# Tuning an antibody against a Bradyrhizobium DUF1488 protein

Our target is a DUF1488 domain-containing protein from Bradyrhizobium, or possibly one domain of it: MLHSIKTTRFNVTVRRIATGCDFHISLFARDEATACERAKDRARFAEGISRAKLATLEANGIAVFRVVSSGISPDQSRPVGKAPRPLAFPPLN

Our starting binder is an antibody Fv: VH: QVQLVQSGAEVKKPGASVKVSCKASGYTFTSGSINWVRQAPRQGLEWMGMIAIRFNVIRYAQKFKDRVTMTRDTSTSTVYMELSSLRSEDTAVYYCARLNEENRDLGFDYWGQGTLVTVSS VL: DIVMTQTPLSLSVTPGQPASISCRSSESVLDDKGKTKLYWYLHKPGQPPQLLIYLASNRFSGVPDRFSGSGSGTDFTLKISRVEAEDVGVYYCMQNHKSPPTFGGGTKVEIK

Here is the predicted structure of the unmutated complex.
Amino acid sequence: MLHSIKTTRFNVTVRRIATGCDFHISLFARDEATACERAKDRARFAEGISRAKLATLEANGIAVFRVVSSGISPDQSRPVGKAPRPLAFPPLN
Amino acid sequence: QVQLVQSGAEVKKPGASVKVSCKASGYTFTSGSINWVRQAPRQGLEWMGMIAIRFNVIRYAQKFKDRVTMTRDTSTSTVYMELSSLRSEDTAVYYCARLNEENRDLGFDYWGQGTLVTVSS
Amino acid sequence: DIVMTQTPLSLSVTPGQPASISCRSSESVLDDKGKTKLYWYLHKPGQPPQLLIYLASNRFSGVPDRFSGSGSGTDFTLKISRVEAEDVGVYYCMQNHKSPPTFGGGTKVEIK
């Protein structure tokens, strides 16, 4: 890539469908669709669900997470110090 | 040695807000989550919500979702819990507790000393 | 929410004698990896809660071996083989299998 991809901070609310519990996630992404997919993956990680397990549940017709709302955050500030970069999510331990 | 140090006791009137801090030390701050648990007089322990530090993932208990805000400051290794629209029923000791994201088997392994919040007219 | 029920509500124990505390969950706390997400805490007067037992039966670091946890499924027990004065406080079980984590109502242990 010749230039850095511009990112915007999004606020995404993800719901665990089975429990109705909401996860509030703020992250930088290149667009809203990417923000929503990455937010669902962060909620998955927070619940201790492996990507393989999630894929199996979804293949069996079990919806696990739903995006309830998303949008551009009014706060575009970055943390003091080194800004995080989009990287592969850590494996589920 | 893992330590969680909370801000001091607070006295509030109904309708006010309170913001309790929890400063972490002795471990890699981003490797954990901070959970908030309260205990009202003559009652048991009640989970209020959590913030997973690395990815800033926040979850609130349904009972508190409209009145609680949790934030983090990674530069000071500090988590904040703010409870708004206080009622006398919110009089409690508020604890922060760590969950180690690298070893979730331990549950809430280290707790802060607690912060008494008294709500009285 | 998973309801955690502890019995008894209180115990008065002669020093050096055993004590046993029961915790029952309204549904299984065994996860899909075979881990029983059941925890025991001691809340001593004037101190934060402290972890005693994790995953139903494992002692946390620094916890004396007079404390032991057992049980599976929905029925769990904490045993103290010889109660000492420093063991006074309120004991709580907690599940962390399903959100929200929930606590038992507590069992107060006192010395006679």
């Amino acid at each position: 890539m010749l230039h850095s991809i511009k990112t915007t901070r999004f606020n995404v609310t993800v719901r665990r469908i089975a429990t109705g519990c909401d996860f509030h996630i703020s992250l930088f992404a290149r667009d809203e669709a990417t923000a929503c997919e990455r937010a669902k993956d962060r909620a998955r990680f927070a619940e201790g669900i492996s990507r393989a397990k999630l894929a199996t549940l979804e293949a069996n017709g079990i919806a696990v997470f739903r995006v309830v709302s998303s949008g551009i955050s009014p706060d575009q500030s970055r943390p003091v110090g080194k800004a995080p970069r989009p990287l592969a999510f850590p494996p589920l331990n | 040695q893992v330590q969680l140090v909370q801000s001091g006791a607070e006295v509030k009137k109904p309708g006010a807000s309170v913001k309790v801090s929890c400063k972490a030390s002795g471990y890699t701050f981003t490797s954990g989550s901070i959970n908030w648990v309260r205990q009202a007089p003559r009652q048991g322990l009640e989970w209020m919500g959590m913030i997973a530090i690395r990815f800033n993932v926040i979850r609130y208990a349904q009972k508190f979702k409209d009145r609680v805000t949790m934030t983090r400051d990674t530069s000071t290794s500090t988590v904040y819990m703010e409870l708004s629209s206080l009622r006398s029923e919110d009089t409690a000791v508020y604890y922060c507790a760590r969950l180690n994201e690298e070893n979730r088997d331990l549950g809430f392994d280290y707790w802060g000393q607690g912060t008494l919040v008294t709500v009285s007219s | 929410d998973i309801v955690m029920t502890q019995t008894p509500l209180s115990l008065s124990v002669t020093p050096g004698q055993p004590a046993s505390i029961s915790c029952r969950s309204s549904e299984s706390v065994l996860d899909d990896k075979g881990k029983t997400k059941l925890y025991w805490y001691l809340h001593k007067p004037g101190q934060p809660p402290q972890l005693l037992i994790y995953l139903a039966s494992n002692r946390f670091s620094g916890v004396p071996d007079r404390f032991s946890g057992s049980g599976s499924g929905t029925d769990f027990t904490l045993k103290i083989s010889r109660v000492e004065a420093e063991d006074v406080g309120v004991y709580y079980c907690m599940q962390n299998h399903k959100s929200p984590p929930t606590f038992g109502g507590g069992t107060k242990v006192e010395i006679k």

Binder residues carry HC for the heavy chain or LC for the light chain, and residues without a prefix belong to the target. Numbering runs sequentially along each chain. All the structures and outcomes here are computed, so real binding may differ.

Let's begin with the site. It includes a strand from C21 to S26, helical residues R42, F45, A46, E47 and K53, and a proline-rich loop around P84 to P90.

In the starting design, CDR-H2 supplies most of the contacts. HC I58 pairs its backbone with that of H24, HC F55 and HC V57 rest against the target, and HC R59 forms a salt bridge with E47. From CDR-H3, HC R104 hydrogen-bonds to the backbone of F45 and A46, while LC D32 pairs with K53. This is our first working design.

## HC V57I

With HC V57I, the antibody is predicted to bind the target more loosely. The valine sits in CDR-H2 against F23, I25 and R42, where strand meets helix. Isoleucine adds just one carbon, yet the complex can no longer be placed reliably. Perhaps there is little spare room here. We keep valine.

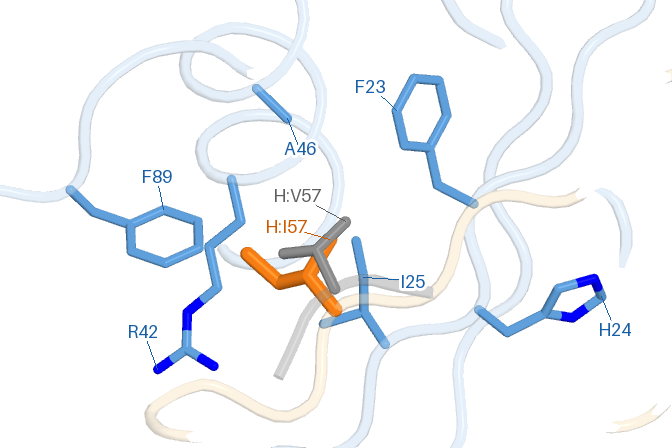
HC V57I is shown near F23, I25 and R42, with the old side chain gray, the new one orange and the target's residues blue. Throughout, dashed lines are the polar contacts of just the one model drawn; the description keeps to bonds found in a majority of the models.

## HC R54E

The predicted verdict on HC R54E is detrimental. This CDR-H2 arginine has no consistent partner in the starting design, and the glutamate version yields no trustworthy arrangement. The swap reverses a charge, but the contacts don't tell us why that hurts. Arginine stays.

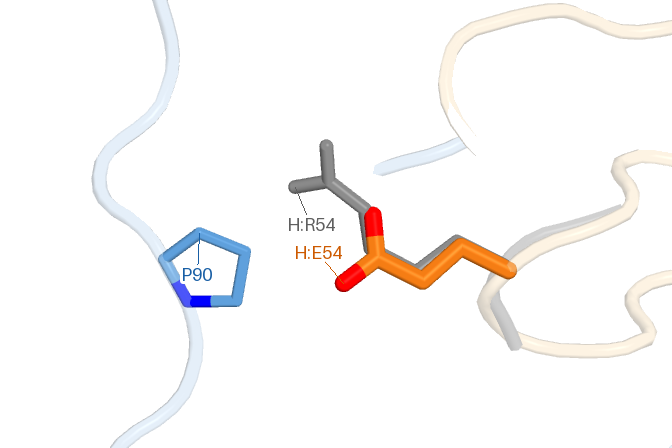
HC R54E is laid onto the earlier design's pose, near P90.

## HC V57W and HC I58T

In silico, affinity declines when we combine HC V57W and HC I58T. Neither new residue can be positioned with confidence. Tryptophan may crowd the spot beside F23 and I25, which would fit the isoleucine result. But threonine alters the residue that pairs with H24, so either swap could be responsible. We take neither.

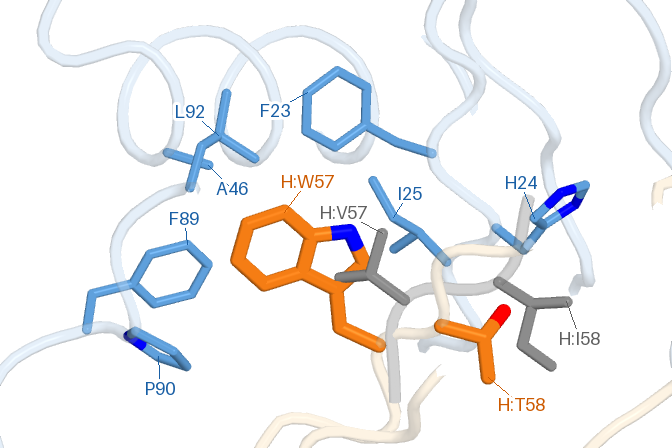
HC V57W and HC I58T appear with F23, H24, I25 and A46.

## LC D31N

As for LC D31N, this design is expected to bind more tightly. The swap turns a negative carboxylate in CDR-L1 into a neutral amide of similar size. Neither version touches the target consistently, so direct contacts don't explain the gain. LC D31N joins the working design.

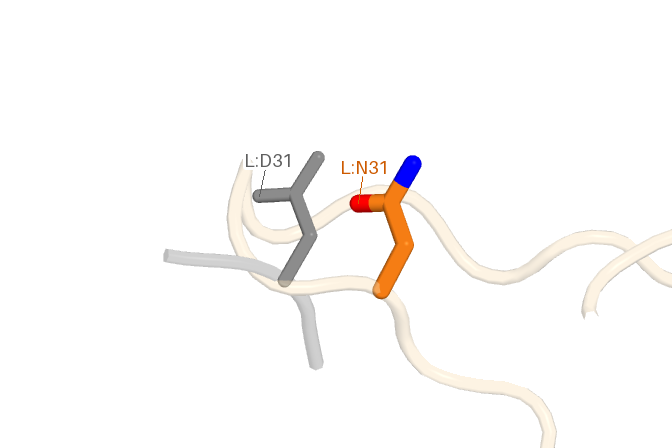
LC D31N is shown with no target residue close enough to draw.

## HC F55W and HC I58Y

For HC F55W with HC I58Y, the computed verdict is strongly detrimental. In the working design, HC F55 makes a backbone hydrogen bond to R42 and lies against R42, L87, A88 and F89, while HC I58 holds H24. With both enlarged, no dependable binding geometry emerges. Excess bulk is a plausible cause, though we can't say at which position. Both swaps are dropped.

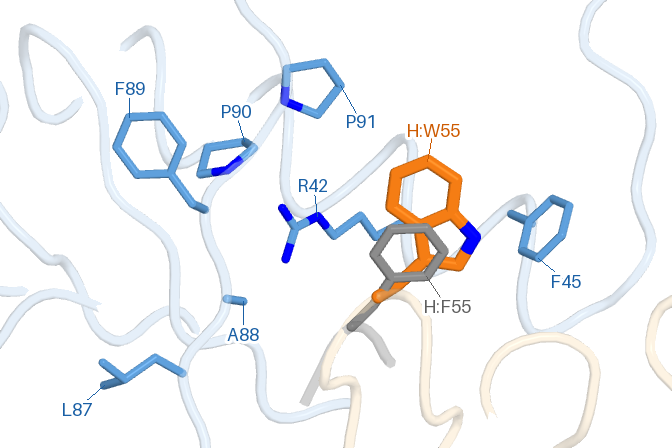
HC F55W is shown with R42, F45 and the loop from L87 to P91.

## HC R54M and HC F55S

With HC R54M and HC F55S, modelled affinity falls below that of the working design. Serine preserves the backbone bond and the contact with R42, but loses the ring's contacts with L87, A88 and F89. Methionine grazes L87, where arginine grazes both L87 and A88. The missing aromatic surface is a likely cost, although the pair doesn't isolate it. We keep neither.

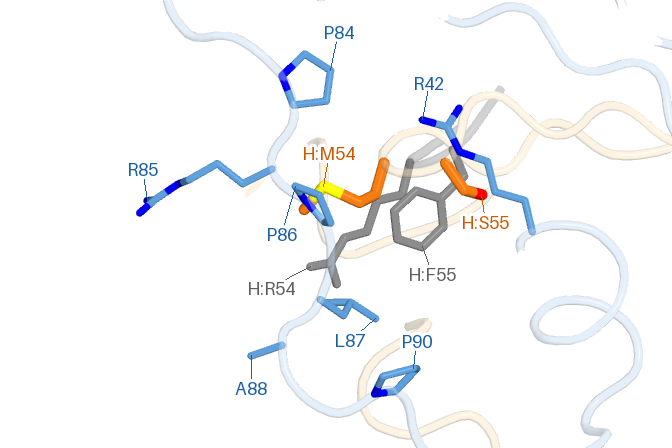
HC F55S and HC R54M appear with R42 and the loop from P84 to A88.

## HC N56S and HC I58S

Given HC N56S and HC I58S, the antibody is predicted to hold the target more loosely. HC N56 skims H24, I25 and S26, close to the backbone pairing of HC I58. With two serines, the placement becomes uncertain. Isoleucine favors an extended backbone more than serine does, so this edge of CDR-H2 may lose its shape. The working design stands.

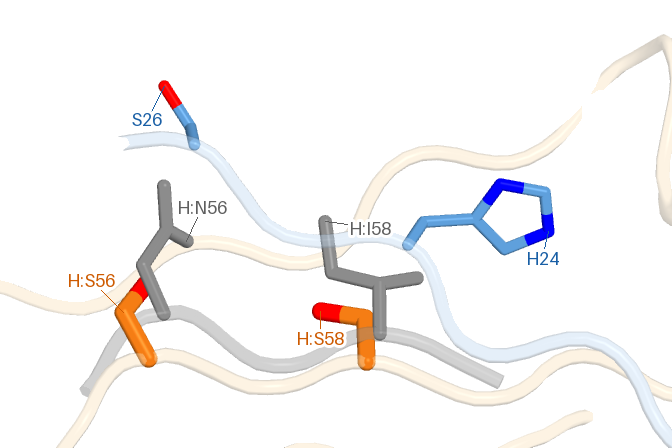
HC I58S and HC N56S are shown beside H24 and S26.

## LC K33T and LC S99R

The predicted verdict on LC K33T with LC S99R is inconsequential. In CDR-L1, threonine gives up the lysine's faint contacts with G48 and N93. In CDR-L3, a serine that brushes C21 becomes an arginine that forms a salt bridge with E47. That bridge may add little because E47 already has HC R59 as a partner, or the two swaps may cancel. Neither is carried forward.

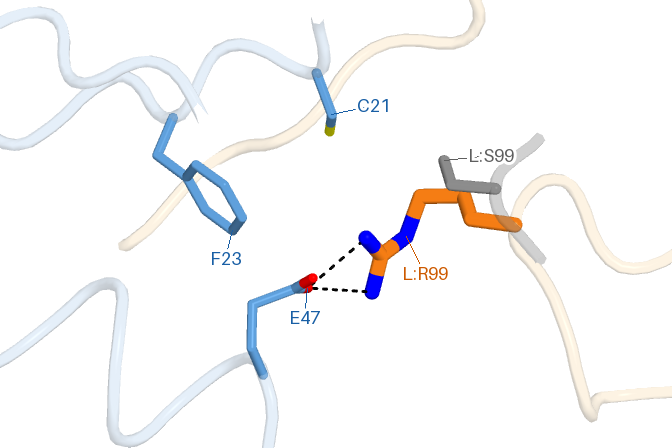
LC S99R is shown with C21, F23 and E47.

## HC A52L and LC K33D

In silico, HC A52L with LC K33D improves affinity greatly over the working design. The CDR-H2 alanine makes no lasting contact, whereas leucine reaches F45 and A46, a nonpolar patch well suited to its branched hydrocarbon. The aspartate loses the lysine's light touch on G48 and N93 and finds no regular partner.

The new packing is the most visible explanation, but the charge reversal could contribute too. Both swaps enter the working design.

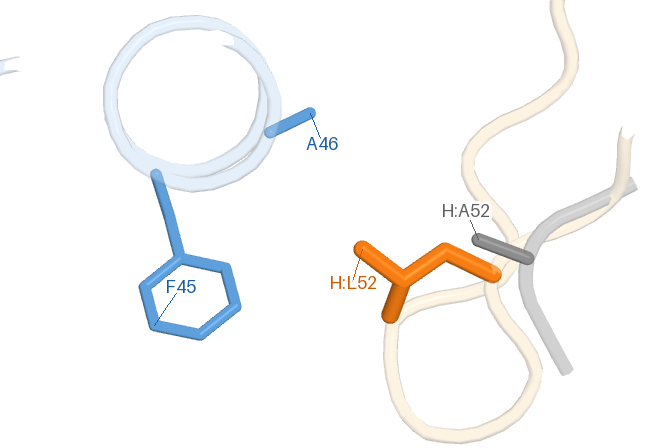
HC A52L is shown next to F45 and A46.

## HC G32S and HC L52V

Turning to HC G32S with HC L52V, we get looser predicted binding. In CDR-H1, neither glycine nor serine engages the target steadily. Valine still meets F45 and A46, HC E101 now leans on F45, and HC R104 moves its hydrogen bond from the backbone of F45 to that of A46. The shorter valine may fit less snugly, or serine may disturb its own loop. We leave both behind.

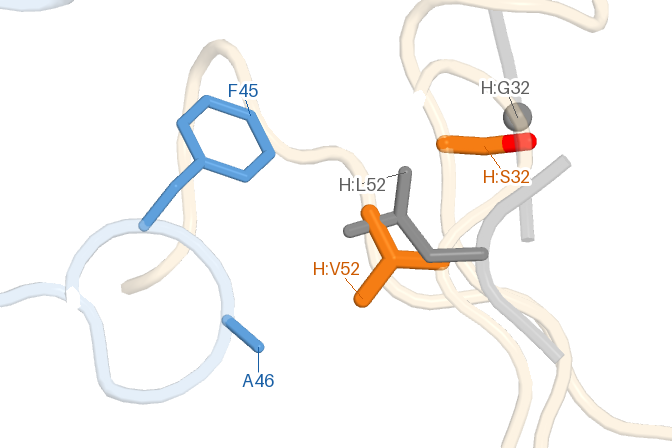
HC L52V and HC G32S appear with F45 and A46.

## HC N56Q

For HC N56Q, the computed verdict is neutral. Glutamine carries the same amide one carbon farther out, keeping the glancing contacts with H24, I25 and S26 and adding another with R9. Such marginal contacts apparently count for little. The working design is unchanged.

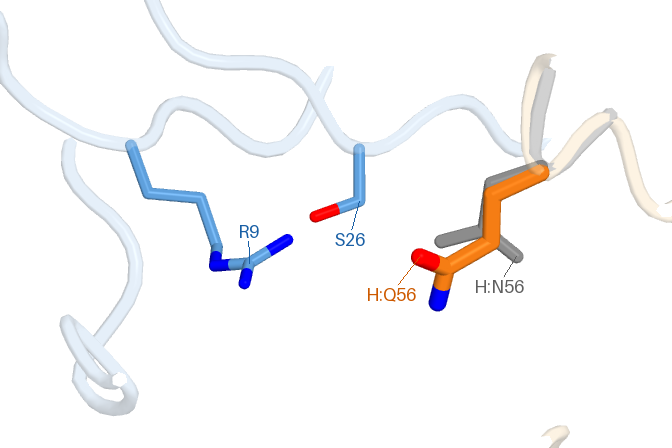
HC N56Q is shown near R9 and S26.

## HC R54D

With HC R54D, modelled affinity declines sharply relative to the working design. Arginine only brushes R85 and L87. Aspartate forms a salt bridge with R85, hydrogen-bonds to the backbone of A88 and lies against L87, A88 and F89, while HC F55 also picks up F89.

These contacts look attractive and don't explain the loss. Notice, though, that both acidic replacements fare badly, which suggests that negative charge here, or losing arginine, is costly. We keep arginine.

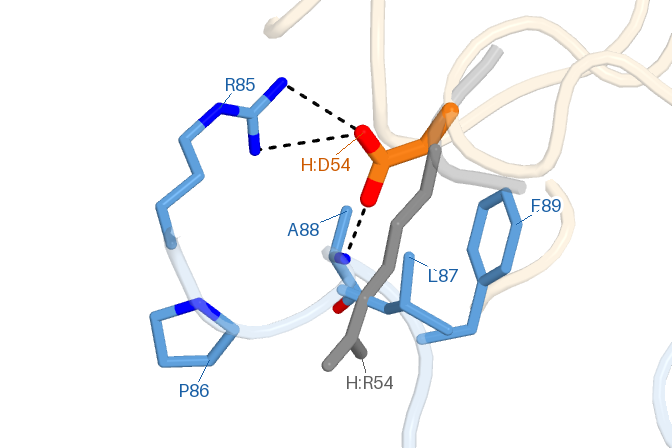
HC R54D is shown along the loop from R85 to F89.

## HC E101Q

With HC E101Q, the antibody is expected to bind less tightly. This CDR-H3 glutamate hardly reaches F45, whereas glutamine rests on it and bonds to its backbone. But the binder shifts: HC V57 meets A46, and HC R104 meets G48 and trades its bond to the F45 backbone for one to A46. That rearrangement may cost more than the new contacts return. Glutamate stays.

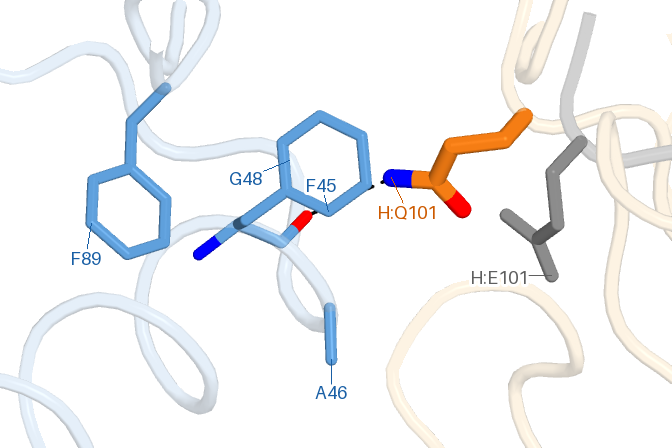
HC E101Q appears with F45, A46, G48 and F89.

## HC L52W and HC E101M

The predicted verdict on HC L52W with HC E101M is severely detrimental. Leucine covers both F45 and A46, but tryptophan contacts only F45. Methionine also presses on F45, which glutamate merely skims, and the antibody changes position. Two large nonpolar side chains may be competing for one small patch. We discard the pair.

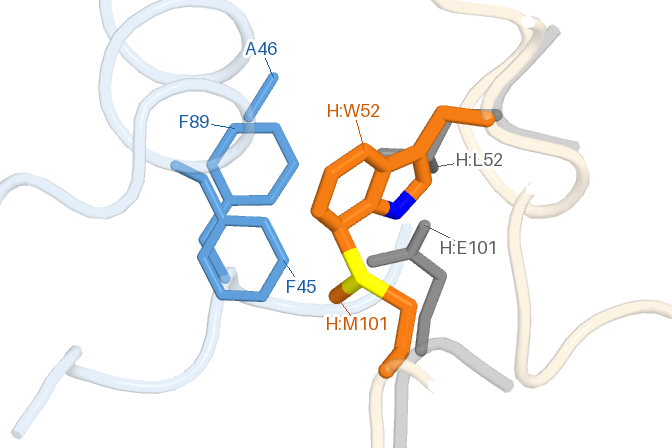
HC L52W and HC E101M are shown with F45, A46 and F89.

## HC F55Y and HC N56Y

In silico, HC F55Y with HC N56Y improves affinity over the working design. At this stage HC F55 lies against R42 and F45, with its backbone bond to R42. Tyrosine keeps all that, and adds packing against L87 and a hydrogen bond to its backbone. HC Y56 replaces the asparagine's faint contacts with packing on S26 and a backbone-to-backbone bond there.

Nearby, HC R54 gains contact with P84 and a bond to the R85 backbone, and HC E102 meets L87. Together, the tyrosines seem to extend the strand pairing and secure the target's loop. Both join the working design.

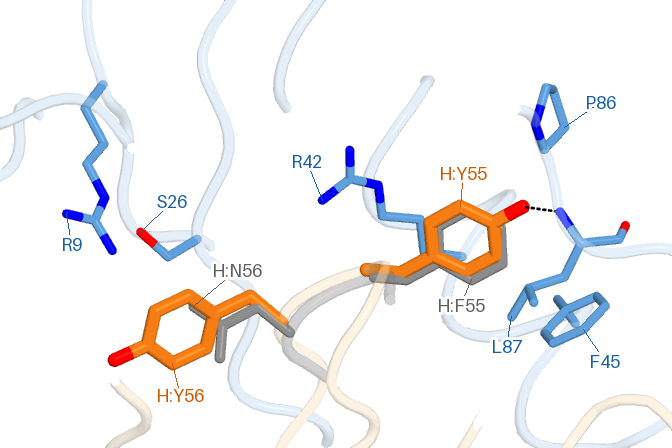
HC F55Y and HC N56Y appear with S26, R42, F45 and L87.

## HC Y55N and HC R104Y

As for HC Y55N with HC R104Y, predicted binding is far looser. HC Y55 spans R42, F45 and L87, while HC R104 bonds to the F45 backbone and lies against F45 and F89. The swaps remove a ring from one position and a positive charge from the other, and no convincing complex results. Either loss could matter, and we adopt neither swap.

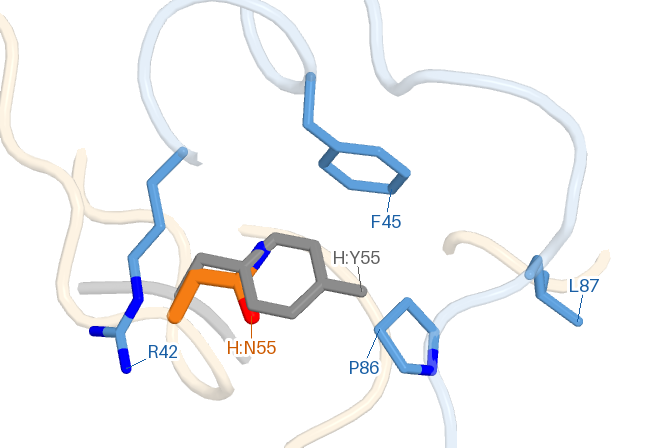
HC Y55N is shown with R42, F45, P86 and L87.

## HC R104L

With HC R104L alone, computed affinity drops steeply. Leucine's side chain cannot donate a hydrogen bond to the F45 backbone, and it ends up against P91 and L92. The binder moves, HC L52 picks up L92, and HC R54 loses P84, R85 and L87. We can infer that HC R104 helps set the orientation of the whole interface, so it stays.

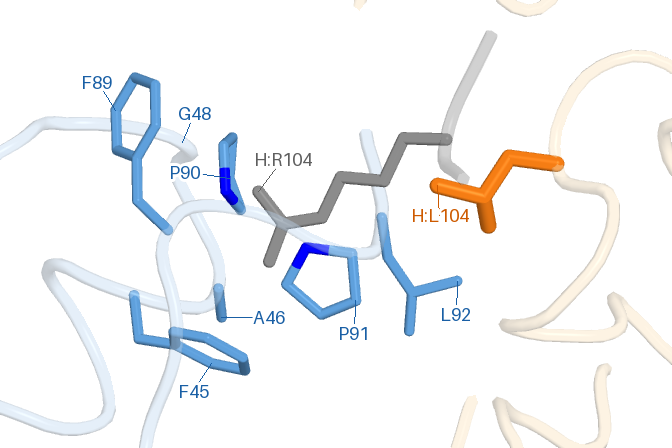
HC R104L appears with F45, F89, P91 and L92.

## LC D31N, LC K33D, HC A52L, HC F55Y and HC N56Y together

The best design overall carries these five swaps. Its modelled interface is confident, and it is predicted to bind far better than the starting antibody.

Here is its sequence: VH: QVQLVQSGAEVKKPGASVKVSCKASGYTFTSGSINWVRQAPRQGLEWMGMILIRYYVIRYAQKFKDRVTMTRDTSTSTVYMELSSLRSEDTAVYYCARLNEENRDLGFDYWGQGTLVTVSS VL: DIVMTQTPLSLSVTPGQPASISCRSSESVLNDDGKTKLYWYLHKPGQPPQLLIYLASNRFSGVPDRFSGSGSGTDFTLKISRVEAEDVGVYYCMQNHKSPPTFGGGTKVEIK

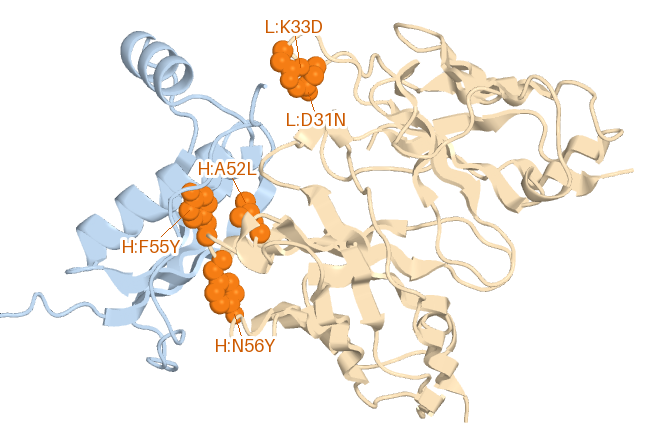
The whole final complex is shown with the target pale blue, the binder pale orange and the side chains that differ from the start as orange spheres.

So what does this target want? Along its strand, the predictions favor backbone pairing from CDR-H2, with HC I58 opposite H24, HC Y56 opposite S26, and a compact valine at HC 57 between them. On the helix, they favor a medium-sized nonpolar residue, leucine, at HC 52 to cover F45 and A46. Tyrosine at HC 55 and arginine at HC 104 link that helix to the proline-rich loop, where arginine at HC 54 also makes contact.

The salt bridges from HC R59 to E47 and LC D32 to K53 persist, although no swap tests them. In CDR-L1, asparagine is preferred to aspartate at LC 31, while aspartate at LC 33 is supported only in combination with HC L52.

The predictions argue against acids at HC 54, extra bulk at HC 57, and replacing HC E101 or HC R104. Paired swaps also caution against tryptophan at HC 52 or HC 55, losing the ring at HC 55, and changing HC I58. Above all, they favor added packing and backbone bonds that preserve the existing pose, since a new salt bridge or hydrogen bond alone is no assurance of tighter predicted binding.